The binder covers a largely helical, mostly hydrophobic surface on the probable disease resistance protein At1g52660 from Mangifera indica, with loops and an acidic side chain along one edge.

Target sequence: MGCDKTFTVGTLTKQESWALFKELVGMDVENSIISSIAREVTAECDGLPIAIVTVARALKNRGMYEWRDALQQLKRSTSTNIEGMHENIS

Starting binder, a 116-residue nanobody: EVQLVESGGGQVETGGSLRLSCQASGSISDIFLMAWFRQRPGKEREFVATILIILSPTTYGSSVKGRFTISRDNAKSTVYLQMNSLKPEDTAVYYCYAKAGGRQSWGQGTQVTVSS

Predicted complex (target, then binder):
Amino acid sequence: MGCDKTFTVGTLTKQESWALFKELVGMDVENSIISSIAREVTAECDGLPIAIVTVARALKNRGMYEWRDALQQLKRSTSTNIEGMHENIS
Amino acid sequence: EVQLVESGGGQVETGGSLRLSCQASGSISDIFLMAWFRQRPGKEREFVATILIILSPTTYGSSVKGRFTISRDNAKSTVYLQMNSLKPEDTAVYYCYAKAGGRQSWGQGTQVTVSS
Repeated sequence: MGCDKTFTVGTLTKQESWALFKELVGMDVENSIISSIAREVTAECDGLPIAIVTVARALKNRGMYEWRDALQQLKRSTSTNIEGMHENIS
Repeated sequence: EVQLVESGGGQVETGGSLRLSCQASGSISDIFLMAWFRQRPGKEREFVATILIILSPTTYGSSVKGRFTISRDNAKSTVYLQMNSLKPEDTAVYYCYAKAGGRQSWGQGTQVTVSS
């Protein structure tokens, strides 16, 4: 995959984003125990190819803890006050 | 909101080096990744390098891979772009970028000029 061509400021569709993410992570991520987290991580990249590529490379071959941690960091600013309340509850 | 301020641009000869800095401020705990883009004269803004805050993995544009290195200093909320073996085609305005949740932030840009 020529990653440089996908690094414009243009935005991928949800389907294009998921396809790119799956290709980069490899293994059958769609049918793995991390599938729902991986879909959320992909969605949080907002169709931005540089985010998708970098996240996929960082999380490839990582365990559930790293995947969950990455997702939480991606979600913090969009739900900042709500996430603080949820953390207190759990 | 995240605010970004670039510094370190300037004029350098072919084969030389420069180090760009980008200081982040504001809601810096929300930052997921930081990156450098550049806009060469008459061209669209293009990707240069990025670093994730978690685990600090990096990705580079093919034209700069092997010559440029992105790094960060957690103590100062600063990312750097070390640019070595500079070429005239690296002449551009370099912009710092941060993705924080669903929002994007850009710096004002810093000019890099590589003379023959």

Numbering is sequential along each chain and follows no antibody scheme. At the start, the binder's CDR2 lies over target T54, V55, A58, A70 and Q73, and CDR1 meets target A51 and L74. Framework and CDR3 aromatics cover target F7, V9, L48 and I50, while binder K99 pairs with target D46. All structures and binding changes here are computed predictions, with nothing measured in the lab.

## Trial 1: position 57

Introducing P to A at position 57 increases the binder's predicted affinity. The CDR2 proline rests against target T54 and A58, whereas alanine only grazes them, and binder L55 gains a contact with target A70. Removing the ring may let the backbone relax and seat that leucine. This variant becomes the parent sequence, on which the next swaps are made.

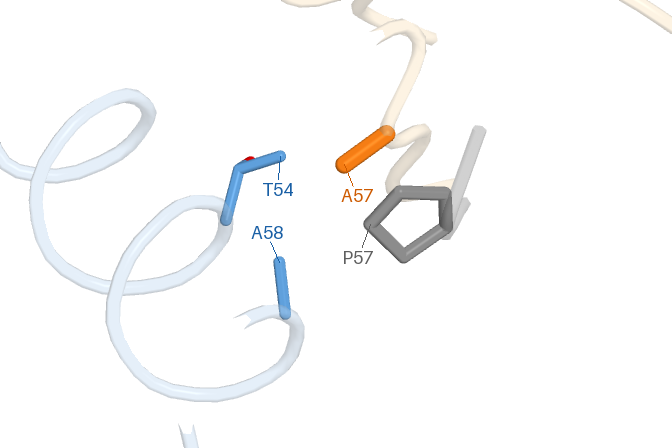
P to A at position 57, with the old side chain in gray, the new one in orange, and target T54 and A58 in blue. In every panel, a dashed line is a polar contact in that particular model; a bond that most other predictions lack is treated as absent in the text.

## Trial 2: positions 33, 54 and 99

Relative to the parent sequence, L to A at position 33, I to A at position 54 and K to R at position 99 together make a better predicted binder. Binder L33 lies against target L48, I50 and A51, while A33 just brushes L48. Binder A54 keeps the isoleucine's contacts with target Q73 and L74.

Binder R99 retains the lysine's salt bridge to target D46 and its contact with L48, and adds hydrogen bonds to target T11 and the D46 backbone. Arginine's several donors plausibly suit this polar edge, though no swap can take the credit alone. Elsewhere, binder F32 gains target T78, binder L55 gains target Q73, and binder L52 loses target V55. All three swaps carry forward.

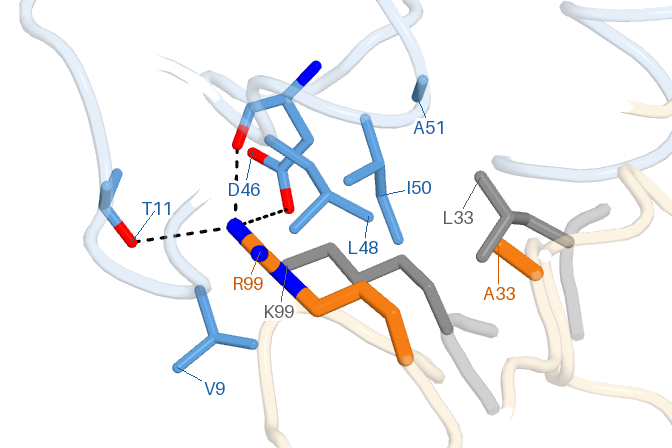
K to R at position 99 and L to A at position 33, with target T11, D46, L48, I50 and A51.

## Trial 3: position 32

If F to L at position 32 goes ahead, the parent sequence is predicted to be outperformed. The CDR1 phenylalanine spans target C45, L48, A51, L74 and T78. Leucine keeps only C45, but binder L52 recovers target V55. The smaller side chain may let the neighbouring loop settle better, which would outweigh its own lost contacts. The swap is kept.

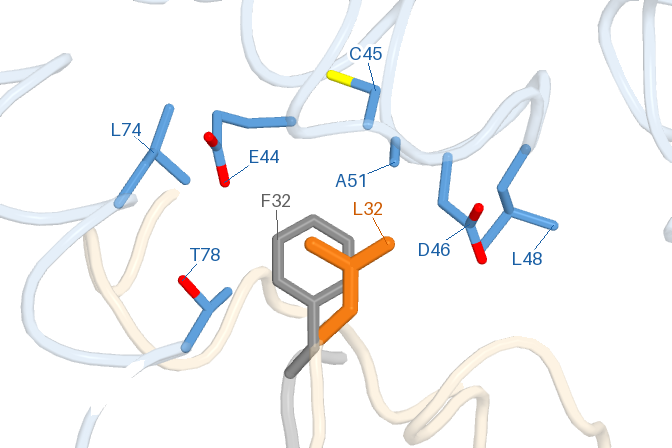
F to L at position 32, with target C45, L48, A51, L74 and T78.

## Trial 4: position 56

Introducing S to G at position 56 leaves predicted affinity about the same. Neither residue holds a lasting contact with the target from this CDR2 position. Binder A54 loses its contact with target L74 at no evident cost, and the parent sequence keeps its serine.

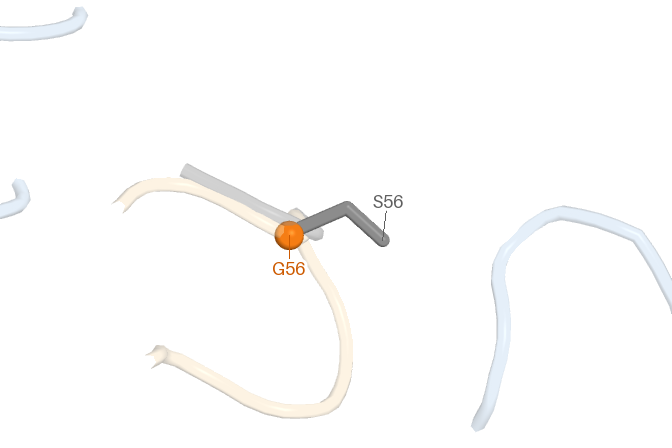
S to G at position 56, with no target residue near enough to draw.

## Trial 5: positions 33, 55 and 58

Relative to the parent sequence, A to K at position 33, L to V at position 55 and T to R at position 58 make a far poorer predicted binder. In the parent, binder L55 lies across target A70, Q73 and L74, while binder A33 and T58 skim target L48 and T54, respectively. The variant cannot be placed reliably, so its contacts are unknown. A charge beside a hydrophobic patch, a shortened leucine or a bulky arginine could each contribute. None is kept.

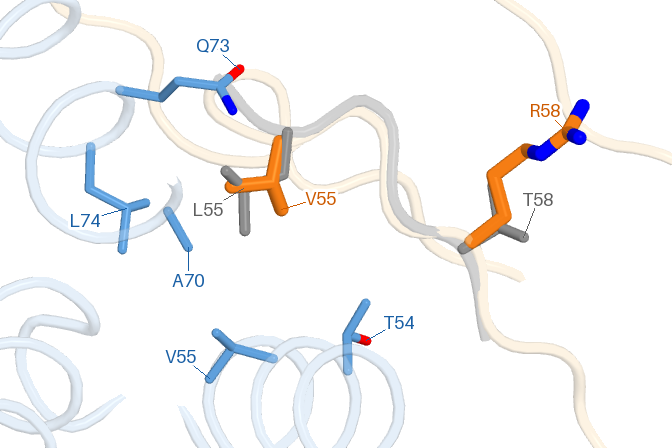
L to V at position 55 and T to R at position 58, laid onto the parent's pose, with target T54, V55, A70, Q73 and L74.

## Trial 6: position 103

With R to T at position 103, the variant is expected to match the parent sequence. Neither side chain engages the target steadily, which may be why this CDR3 charge is dispensable. Binder Y97 picks up target I50 without clear benefit, and the parent sequence stands.

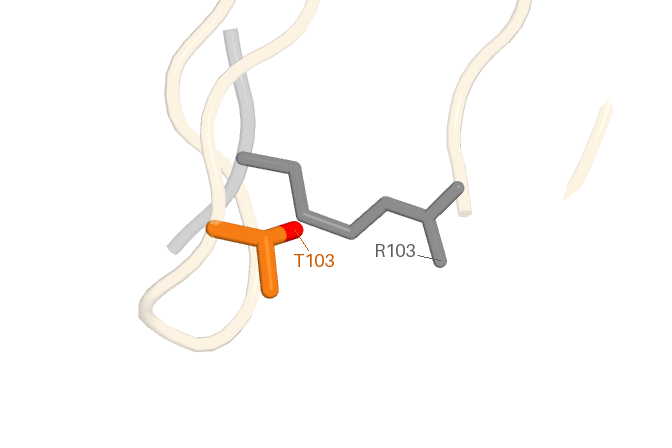
R to T at position 103, with no target residue within drawing range.

## Trial 7: positions 29, 33 and 97

Introducing S to V at position 29, A to H at position 33 and Y to L at position 97 sharply decreases predicted affinity. Beforehand, binder S29 and A33 lightly touch target S77 and L48, respectively, and binder Y97 covers target V9 and L48. Afterwards there is no trustworthy arrangement to inspect. Histidine may fit poorly beside target L48, or leucine may fail to replace the aromatic face, but the effects cannot be separated. All three are dropped.

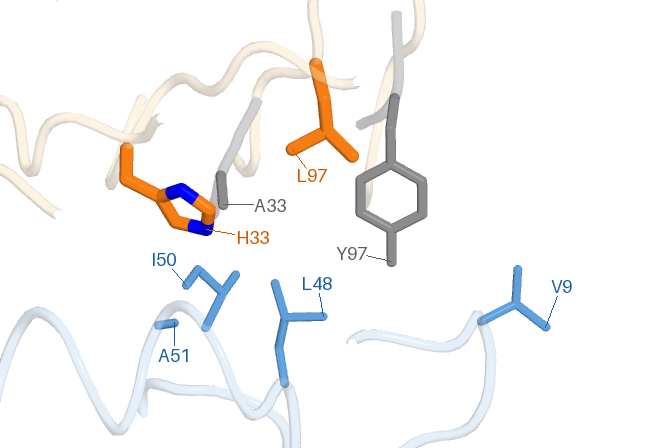
Y to L at position 97 and A to H at position 33, with target V9, L48, I50 and A51.

## Trial 8: position 29

Relative to the parent sequence, S to T at position 29 gives a roughly equivalent predicted binder. Both residues only graze target S77, so the added methyl group seems to find nothing useful at this rim of the interface. Serine stays.

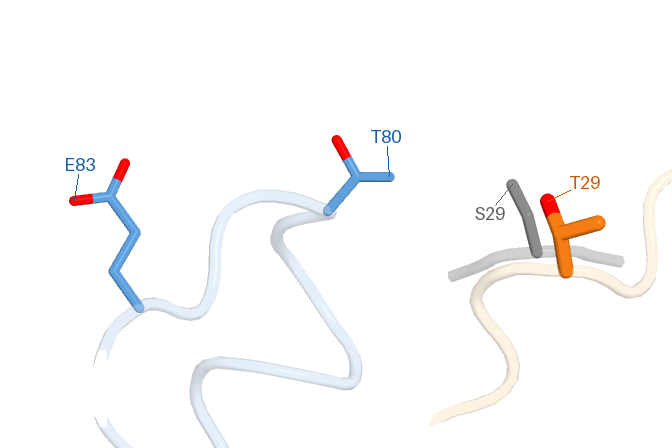
S to T at position 29, with target T80 and E83.

## Trial 9: position 33

If A to N at position 33 goes ahead, the parent sequence is predicted to be by far the better binder. Alanine brushes target L48, and asparagine brushes both L48 and I50, a difference too small to explain the loss. The amide may give up water beside these hydrophobic side chains without finding a hydrogen-bond partner. That would also fit the lysine and histidine variants, and the tolerance of leucine here in the starting binder. Alanine stays.

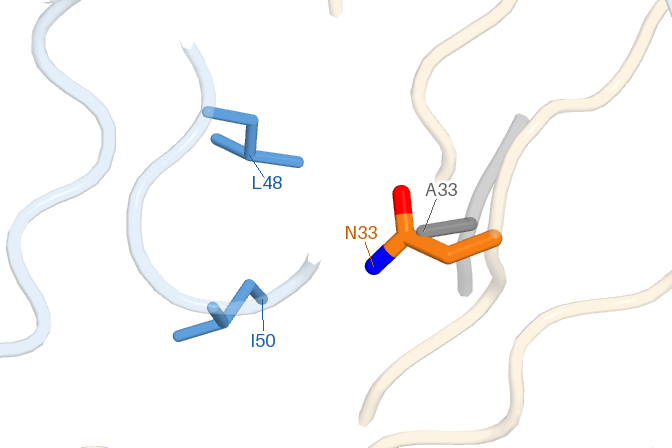
A to N at position 33, with target L48 and I50.

## Trial 10: position 31

Introducing I to L at position 31 leaves modelled affinity essentially unchanged. A glancing contact with target S77 becomes a backbone hydrogen bond, and binder G102 gains another to target D46. Such bonds may merely replace ones made with water. The swap is not carried forward.

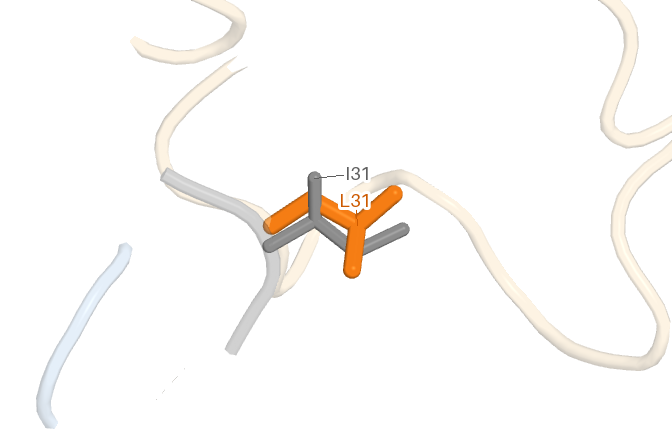
I to L at position 31, with no target residue close enough to show.

## Trial 11: position 97

Relative to the parent sequence, Y to F at position 97 makes a comparable predicted binder. Phenylalanine keeps the contacts with target V9 and L48 and adds I50, while binder Q104 gains a hydrogen bond to the backbone of target V9. The hydroxyl appears unnecessary, suggesting that the ring does the work. The parent sequence retains tyrosine.

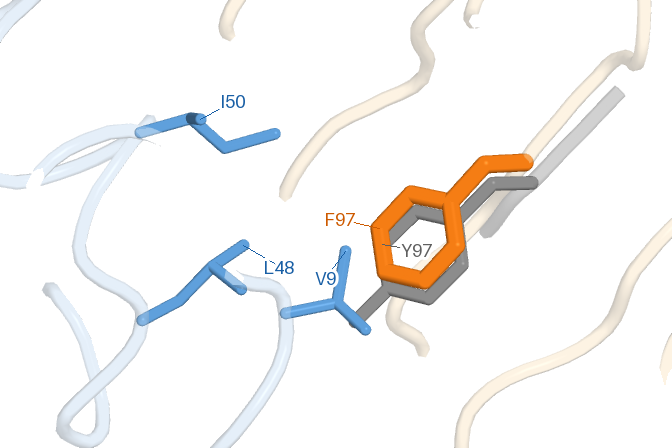
Y to F at position 97, with target V9, L48 and I50.

## Trial 12: position 50

If T to V at position 50 is made, the parent sequence is expected to be matched. The two similarly shaped side chains both sit against target I50, so this CDR2 position seems not to depend on its hydroxyl. Threonine remains.

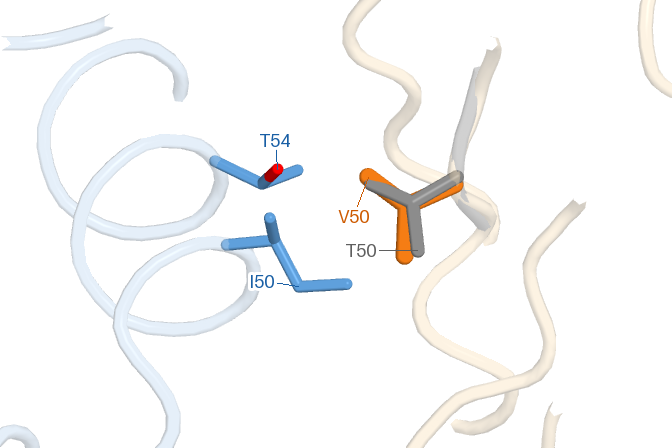
T to V at binder position 50, with target I50 and T54.

## Trial 13: positions 29, 59 and 99

Introducing S to L at position 29, T to A at position 59 and R to Q at position 99 greatly lowers predicted affinity. In the parent, binder S29 hardly reaches target S77, but binder T59 hydrogen-bonds to target T54, and binder R99 engages target T11, D46 and L48. The variant has no dependable pose. Alanine lacks the hydroxyl and glutamine the charge, so lost polar interactions are a likely cause, though the blame cannot be apportioned. The swaps are discarded.

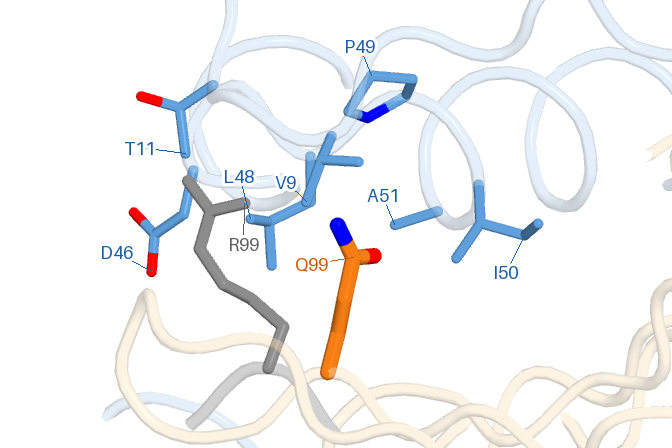
R to Q at position 99, with target T11, D46, L48 and their neighbours.

## Trial 14: position 50

Relative to the parent sequence, T to M at position 50 makes a poorer predicted binder. Where threonine meets target I50, methionine also reaches A51 and T54. The binder shifts, and its G102 gains a backbone hydrogen bond to target D46. Since valine is tolerated, the trouble is probably length, with methionine nudging the binder out of its seat. The swap is rejected.

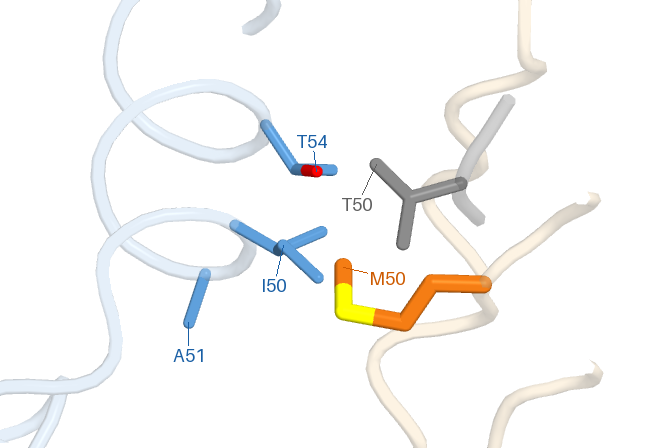
T to M at binder position 50, with target I50, A51 and T54.

## Trial 15: position 55

If L to N at position 55 goes ahead, the parent sequence is expected to bind much better than the variant. Leucine covers target A70, Q73 and L74, whereas with asparagine no convincing complex emerges. A polar amide is probably a poor substitute on this largely nonpolar helix face. Leucine stays.

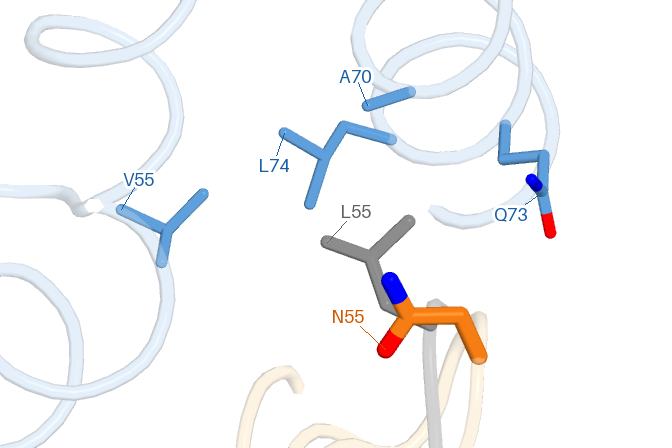
L to N at binder position 55, laid onto the parent's pose, with target V55, A70, Q73 and L74.

## Trial 16: position 29

Introducing S to D at position 29 makes little difference to predicted affinity. Aspartate, like serine and threonine, only skims target S77, and its charge presumably remains in solvent. The parent sequence is unchanged.

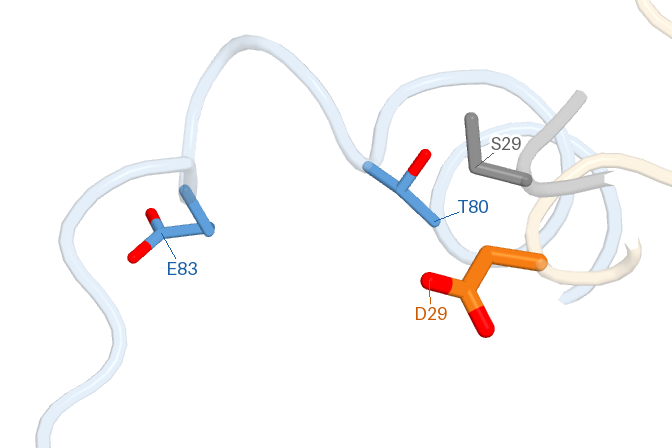
S to D at position 29, with target T80 and E83.

## Trial 17: position 99

Relative to the parent sequence, R to L at position 99 makes a weaker predicted binder. The salt bridge and hydrogen bonds to target D46 and T11 disappear, along with the L48 contact, and leucine meets target A51 in a different pose. This suggests that the arginine's polar network helps orient the binder. Arginine is retained.

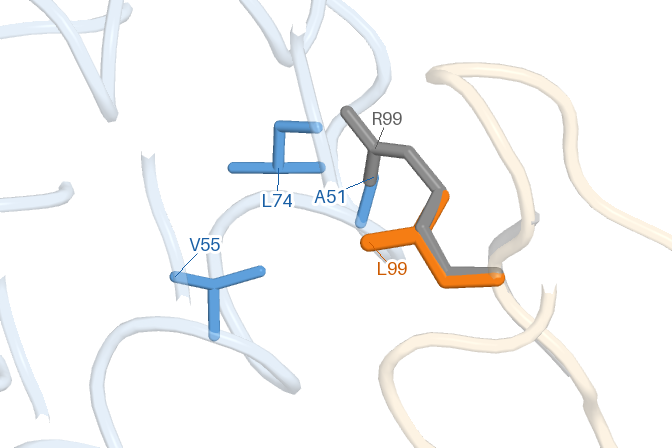
R to L at position 99, with the parent laid onto the new pose beside target A51, V55 and L74.

## Trial 18: position 55

With L to A at position 55, the variant is predicted to fall far behind the parent sequence. Leucine's contacts with target A70, Q73 and L74 are lost, alanine finds no stable partner, and the binder adopts a different pose. Taken with asparagine, this suggests that the position needs both hydrophobicity and reach. The swap is dropped.

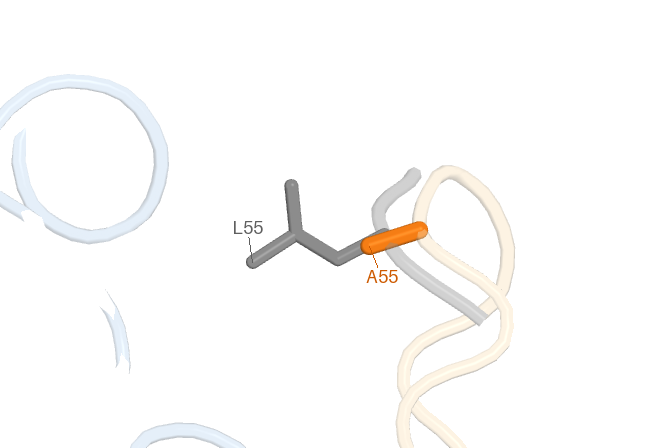
L to A at position 55, with the parent laid onto the new pose and no target residue near enough to draw.

## The resulting design

The best design comes from trial 3 and is predicted to bind far better than the start, with a confidently modelled interface. It carries F to L at position 32, L to A at position 33, I to A at position 54, P to A at position 57 and K to R at position 99.

Final sequence: EVQLVESGGGQVETGGSLRLSCQASGSISDILAMAWFRQRPGKEREFVATILIALSATTYGSSVKGRFTISRDNAKSTVYLQMNSLKPEDTAVYYCYARAGGRQSWGQGTQVTVSS

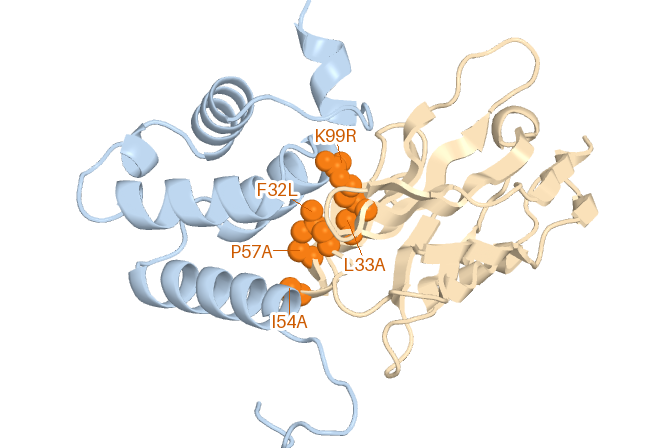
The final complex, with the target in pale blue, the binder in pale orange and the side chains that differ from the start as orange spheres.

The predictions favor a binder with a hydrophobic anchor and a polar one. Binder position 55 calls for a leucine-sized nonpolar side chain against target A70, Q73 and L74, and position 99 is well served by arginine, which bridges target D46 and T11. Between them, binder L52 covers target A51, T54 and V55, and binder T59 hydrogen-bonds to target T54. Binder F37, F47 and W106 cover target F7, V9 and I50. None of these five is tested alone. Beside them, either tyrosine or phenylalanine serves at binder position 97.

Around the anchors, the predictions favor modest side chains on the binder: leucine at 32, alanine at 33 and 57, and threonine or valine at 50, with alanine accommodated at 54. The single swaps at 29, 31, 56 and 103 change little. The changes to avoid are a polar residue at 33, a long one at 50, a small or polar one at 55, and loss of the positive charge at 99. On this surface, predicted binding appears to depend more on a close fit than on extra contacts.